User: The target is a DUF211 domain-containing protein.

Target sequence: MDGQLNVRRVLLDVDLSMRGPTLTAVAAAIQSSPGVAACSITVTEIDTETIGTDVTIEGENMDYESIVEAIEKTGAVVHSLDHLATGDRLIESVLRRR

Starting binder: SGKGRRIFKQFSEEMQEVIDQVEDPKDKAYFKRVKAFAERAFSEGDNEAAKEAMAQTAMHFLEMFRERLARLQAEAAQ

The predicted pose of the binder on its target:
Amino acid sequence: MDGQLNVRRVLLDVDLSMRGPTLTAVAAAIQSSPGVAACSITVTEIDTETIGTDVTIEGENMDYESIVEAIEKTGAVVHSLDHLATGDRLIESVLRRR
Amino acid sequence: SGKGRRIFKQFSEEMQEVIDQVEDPKDKAYFKRVKAFAERAFSEGDNEAAKEAMAQTAMHFLEMFRERLARLQAEAAQ
Repeated sequence: MDGQLNVRRVLLDVDLSMRGPTLTAVAAAIQSSPGVAACSITVTEIDTETIGTDVTIEGENMDYESIVEAIEKTGAVVHSLDHLATGDRLIESVLRRR
Repeated sequence: SGKGRRIFKQFSEEMQEVIDQVEDPKDKAYFKRVKAFAERAFSEGDNEAAKEAMAQTAMHFLEMFRERLARLQAEAAQ
């Protein structure tokens, strides 16, 4: 296995239970994960039992599996990884697909 | 330093007016759960910026639930 990826940004689709943790509890869990420098949570939908969110996480040498585990320990559910950025620099101006 | 609290007071009052217009008990309980979630989220904000952010999120919830009330009322009128 060649070198480990330097994970710098992920975008996750995360559902919160209406009866479970709030946005701040989930954010605190994420920020406690190694390598995380910042996170942003945006509510995208509200259903009868769940609140759907987009979660953006930035940092250095983040461990994706540890972040997912931290989120799920709160009771929230990670549905998908929608964006992944790695490397020494973030690519900000080269989005040509979709 | 009180902007989040003023916005949240507006949310609380207007969301209650929405809830009071819901006739079906299951729908009313659902709207009440959303209000309670917003209240808990706001109270957990540990600084003024966090409280203001949660209050703005609550106002976004209010907009969504005003639209939902309108749909419920249209369905009941048929």

Expert: All structures and binding outcomes here are model predictions, so experiments might show something different.

User: How does E44L/R68I alter the binder's interaction with the target?

Expert: The predicted interaction is diminished. Charged residues in binder helices 2 and 3 become hydrophobic, but neither design can be placed reliably on the target, so contacts offer no explanation. The start remains the baseline.

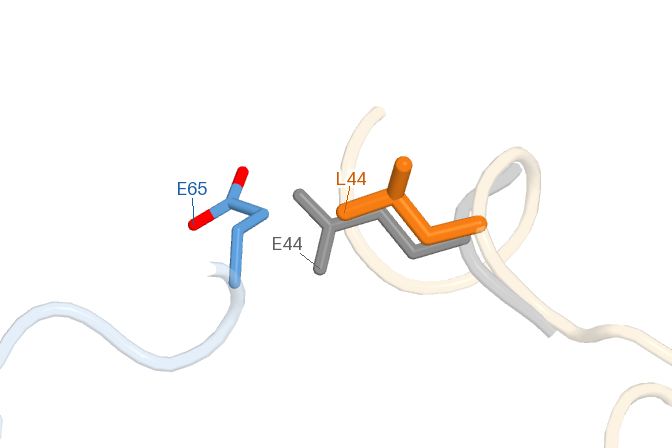
E44L near target Glu65, with the old binder overlaid on the new pose, the old side chain gray, the new one orange and target residues blue. Here and below, any dashes link polar atoms that lie close in one sampled model; the discussion ignores those that don't recur across predictions.

User: How would E44R/H60E change the interaction?

Expert: It would be expected to weaken it. The mutations reverse the charge at binder position 44 and put an acid in helix 3. The binding geometry is still uncertain, leaving the cause open.

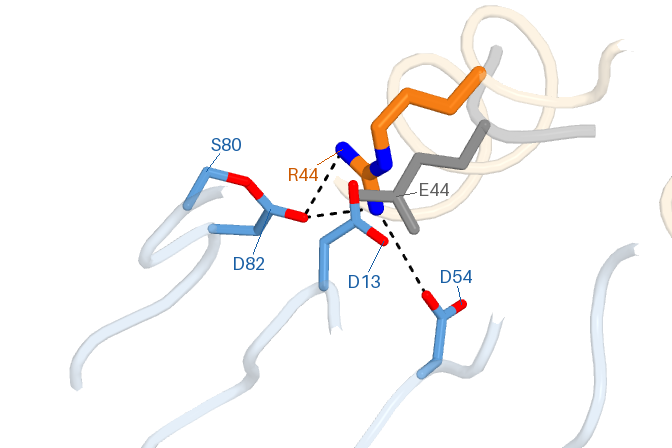
E44R near target Asp13, Asp54, Ser80 and Asp82, with the old binder overlaid on the new pose.

User: Does F65M undermine the baseline?

Expert: No, it improves predicted binding and becomes the baseline. The binder now takes a well-defined position, with Met65 in helix 3 resting against target Ile46. Flexible methionine may fit around that branched side chain better than a rigid ring does.

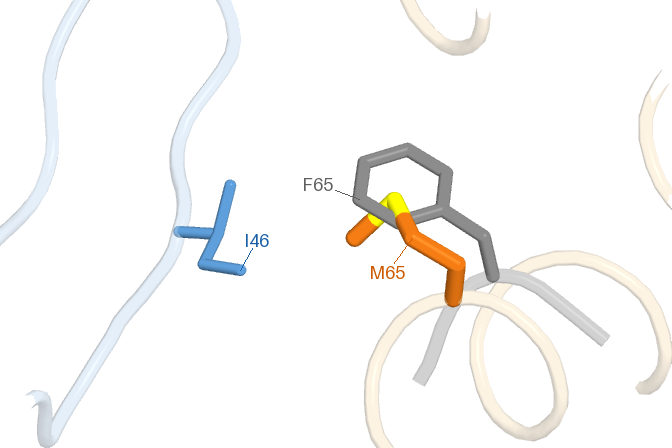
F65M beside target Ile46.

User: Is Y30K/F37V tolerated without loss of affinity?

Expert: No, predicted affinity falls sharply, and the placement becomes uncertain again. In the baseline's helix 2, Tyr30 lies against target Met18, Ile46, Asp47 and Thr48, while Phe37 covers target Met18, Thr22, Leu23 and Ile51. A charged lysine and a small valine probably cover this largely hydrophobic surface poorly, though their effects cannot be separated.

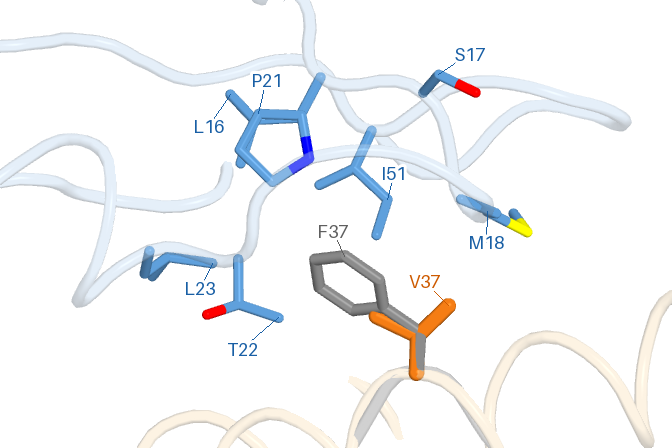
F37V overlaid on the earlier pose, with target Leu16, Ser17, Met18, Pro21, Thr22, Leu23 and Ile51.

User: Is binding preserved in the Y30F candidate?

Expert: Preserved and improved, by prediction, so Y30F is kept. The ring meets the same target residues but gives up a hydrogen bond to the backbone of target Ile46. That bond may not have repaid the cost of pulling tyrosine's hydroxyl out of water.

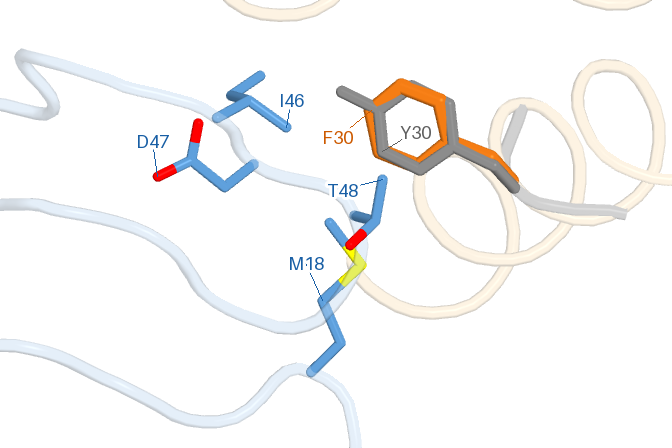
Y30F with target Met18, Ile46, Asp47 and Thr48.

User: State how H60R alters the interaction.

Expert: It leaves predicted binding about the same, and the baseline stands. Binder His60 touches target Val43 and hydrogen-bonds to its backbone, whereas arginine finds no lasting partner. Binder Met54 also leaves target Leu23. These losses appear to cost little.

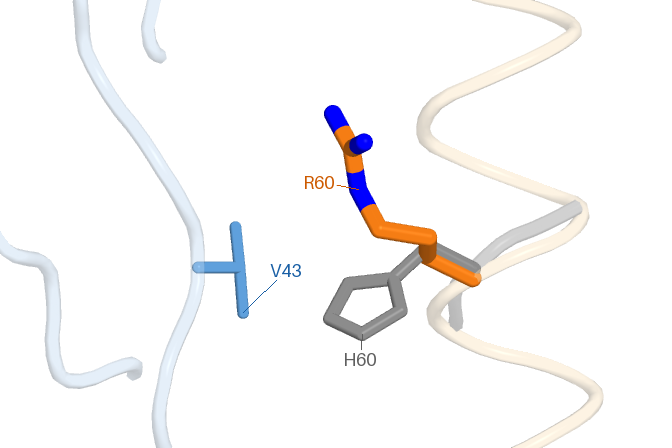
H60R near target Val43.

User: How would F30M/E44T change the interaction?

Expert: It would weaken it, according to the model. Binder Met30 misses target Met18, and binder Thr44 only grazes target Thr22, losing the glutamate's hydrogen bond. Binder Ala41 and Met54 also lose their packing on target Thr22 and Leu23, respectively. Either mutation could be responsible.

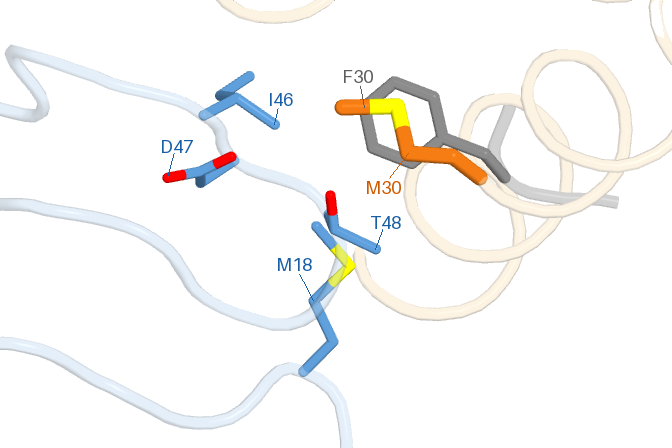
F30M with target Met18, Ile46, Asp47 and Thr48.

User: Does F30L/A41G undermine what the baseline does well?

Expert: No, it is predicted to keep pace, though it is not adopted. Binder Leu30 loses target Ile46 and Asp47 but retains Met18 and Thr48. Binder Gly41 scarcely reaches target Thr22, and binder Phe37 leaves target Leu23. Set beside the methionine candidate, this hints that covering target Met18 matters, although both carry a second mutation.

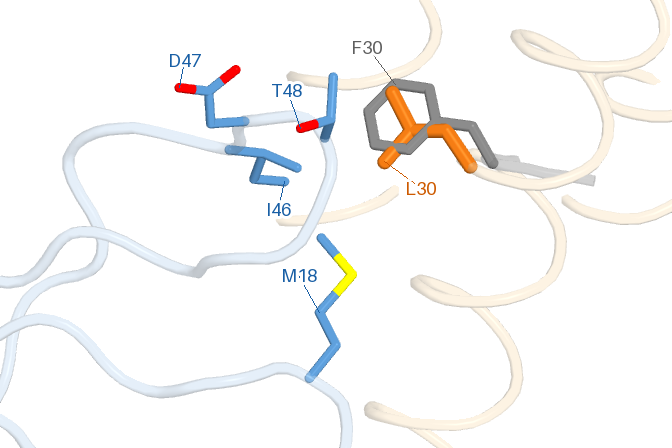
F30L with target Met18, Ile46, Asp47 and Thr48.

User: Is D46P/F61I tolerated without loss of affinity?

Expert: Yes, computed affinity even improves, and both mutations join the baseline. Binder Ile61 keeps target Val43 and Ile46 but loses Ile51, while binder Phe37 and Ala41 ease away from target Thr22. Binder loop position 46 has no stable target contact before or after. The contacts do not explain the gain; proline might stiffen the loop, or isoleucine might sit better against the target's strand.

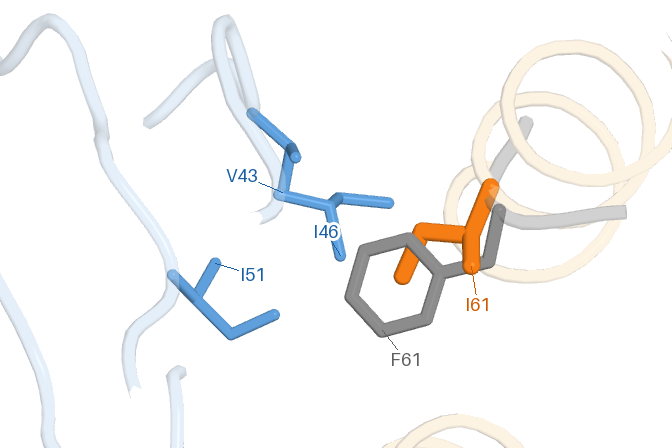
F61I with target Val43, Ile46 and Ile51.

User: Is binding preserved with R33G/E44S?

Expert: Yes, predicted binding is essentially preserved, and the baseline stays. Removing binder Arg33 sacrifices a salt bridge to target Glu49 and a hydrogen bond to the backbone of target Thr48, leaving glycine just brushing target Met18. It also removes a positive charge near target Arg19, and binder Ser44 gains a hydrogen bond to target Thr24. These effects may cancel.

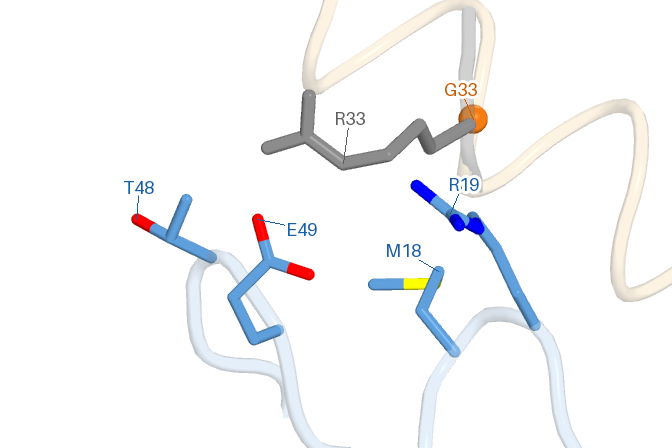
R33G with target Met18, Arg19, Thr48 and Glu49.

User: How does R40E/A41T alter the interaction?

Expert: The modelled interaction is greatly diminished, with no dependable placement left. Binder Arg40 in helix 2 hydrogen-bonds to the target backbone at Met18 and Gly20, and glutamate cannot donate such bonds. Threonine also adds bulk where binder Ala41 skims target Thr22 and Thr24. Both could contribute.

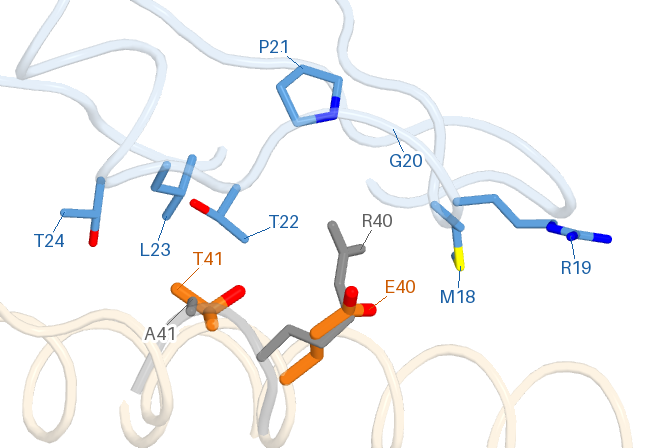
R40E/A41T with the target stretch from Met18 to Thr24.

User: How would R40T change the interaction?

Expert: It is predicted to weaken it. Threonine keeps arginine's contact with target Thr22 but loses the backbone bonds at target Met18 and Gly20. Its hydroxyl can donate a hydrogen bond, but the side chain is probably too short to reach them.

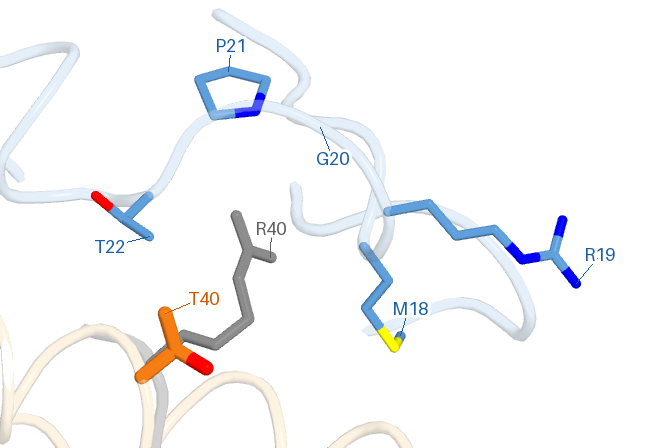
R40T with the target loop from Met18 to Thr22.

User: Does A41N undermine what the baseline does well?

Expert: Yes, it severely undermines predicted binding. Asparagine meets target Thr22 and hydrogen-bonds to the backbone of target Leu23, but other contacts shift. Binder Arg40 trades packing on target Thr22 for Arg19, binder Phe42 replaces Met54 against target Leu23, and binder His60 loses its bond to target Val43. The larger side chain seems to unseat the binder despite making new contacts.

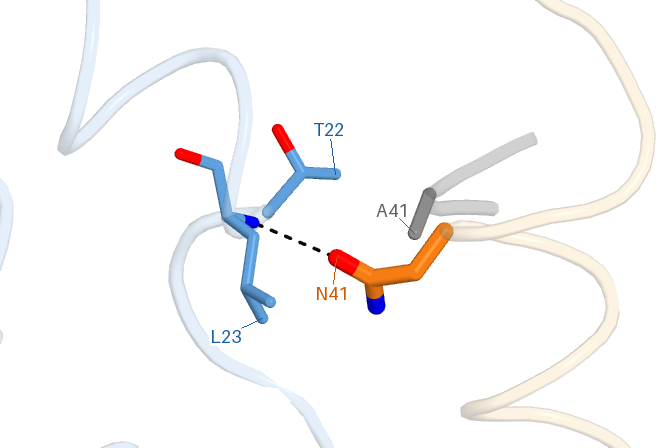
A41N with target Thr22 and Leu23.

User: Is R40L tolerated without loss of affinity?

Expert: No, predicted affinity drops. Leucine still touches target Thr22 but cannot hydrogen-bond to target Met18 and Gly20. Target Thr24 gains a bond with the backbone of binder Ala41 and packing from binder Glu44, apparently too little to compensate.

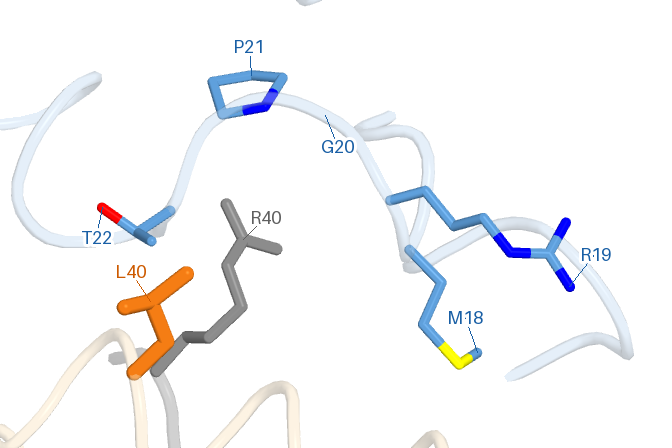
R40L with the target loop from Met18 to Thr22.

User: Is binding preserved in the F30T/R68V candidate?

Expert: No, modelled binding is reduced. Binder Thr30 reaches only target Thr48, giving up Met18, Ile46 and Asp47. Binder Val68 loses arginine's hydrogen bond to the backbone of target Ile46. Both side chains may be too short, though neither mutation is isolated.

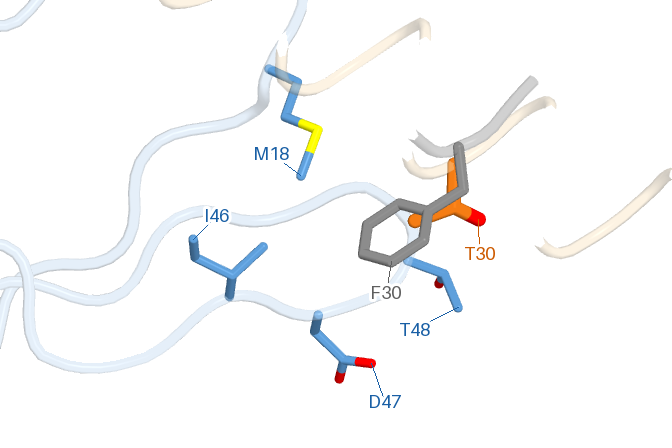
F30T with target Met18, Ile46, Asp47 and Thr48.

User: State how G45A/R68K alters the interaction.

Expert: The predicted interaction is enhanced, making this the baseline. Binder Lys68 keeps the backbone bond to target Ile46 and also lies against that residue. In the binder's loop, Ala45 grazes target Thr24 and Pro46 now settles onto it. Binder Arg33 no longer sits close to the like-charged target Arg19. Better packing and less repulsion may both help, but neither mutation can take sole credit.

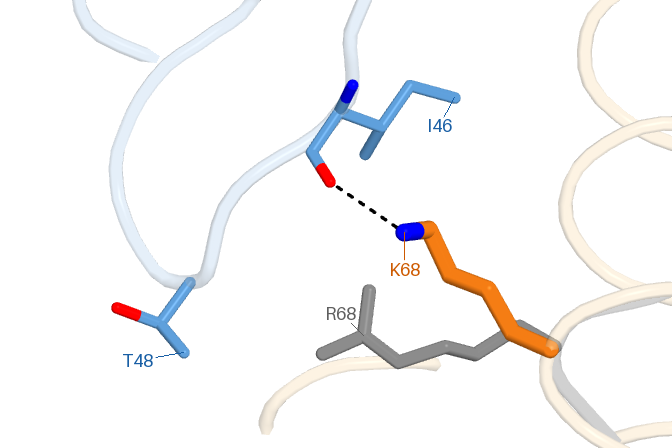
R68K with target Ile46 and Thr48.

User: How would R40M/I61V change the interaction?

Expert: It would be expected to weaken it greatly. Binder Met40 loses the backbone bonds at target Met18 and Gly20, while binder Val61 still meets target Val43 and Ile46. Binder Pro46 and Met54 leave target Thr24, although binder Phe37, Ala41 and Glu44 gain contacts around target Thr22 and Thr24. Losing arginine plausibly hurts as before, and the smaller valine may add to the cost.

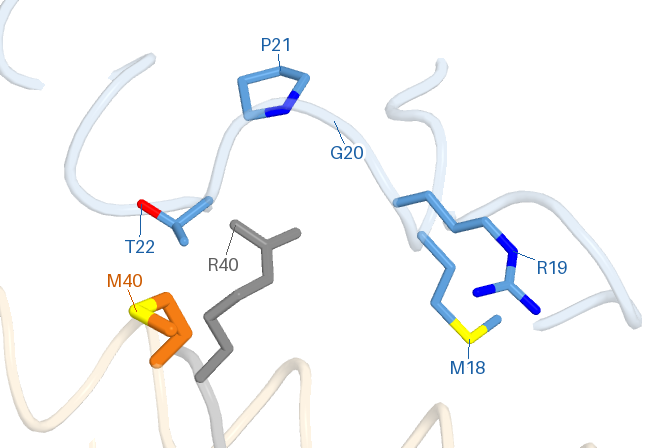
R40M with the target loop from Met18 to Thr22.

User: Does R33Y undermine what the baseline does well?

Expert: Yes, predicted binding suffers heavily. Tyrosine leans on and hydrogen-bonds to target Arg19, abandoning arginine's links to target Thr48 and Glu49. The glycine candidate loses those links too without a clear penalty, so they may be only part of the story. The bulky ring may fit poorly, though that earlier candidate has a different baseline and a second mutation.

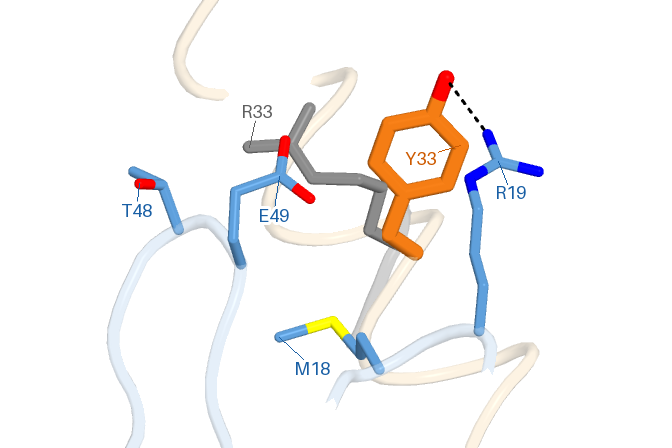
R33Y with target Met18, Arg19, Thr48 and Glu49.

User: Which design is best overall?

Expert: The one carrying Y30F/G45A/D46P/F61I/F65M/R68K, which is predicted to bind far better than the start, with a confidently modelled interface.

Final sequence: SGKGRRIFKQFSEEMQEVIDQVEDPKDKAFFKRVKAFAERAFSEAPNEAAKEAMAQTAMHILEMMREKLARLQAEAAQ

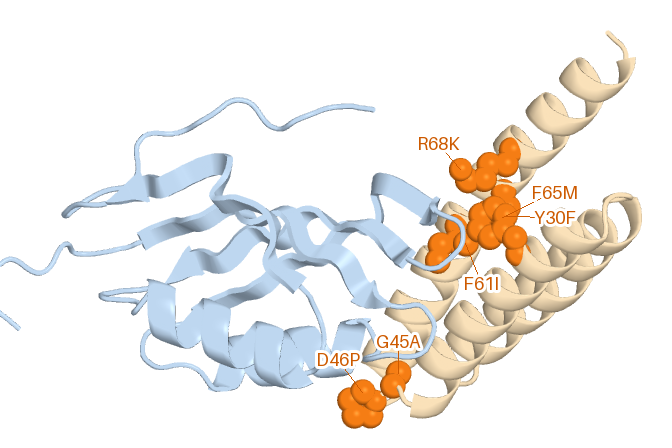
The final complex, with the target pale blue, the binder pale orange and side chains that differ from the start as orange spheres.

User: What does this target want from a binder?

Expert: The predictions favor hydrophobic cover from two binder helices. In helix 2, Phe30, Val34 and Phe37 gather around target Met18. In helix 3, Ile61, Met64 and Met65 surround target Ile46, while binder Met54 covers target Leu23 and Thr24. The connecting binder loop, with Ala45 and Pro46, also meets target Thr24.

Around this patch, they favor long hydrogen-bond donors that reach the target's backbone: binder Arg40 to target Met18 and Gly20, binder Lys68 to target Ile46, and binder Arg33 to target Thr48, with a salt bridge to target Glu49. Binder His60 appears less critical.

On the binder, they favor keeping position 41 small, and they disfavor replacing Arg40 or putting tyrosine at 33. Paired mutations also argue, less directly, against lysine or threonine at 30 and a small side chain at 37.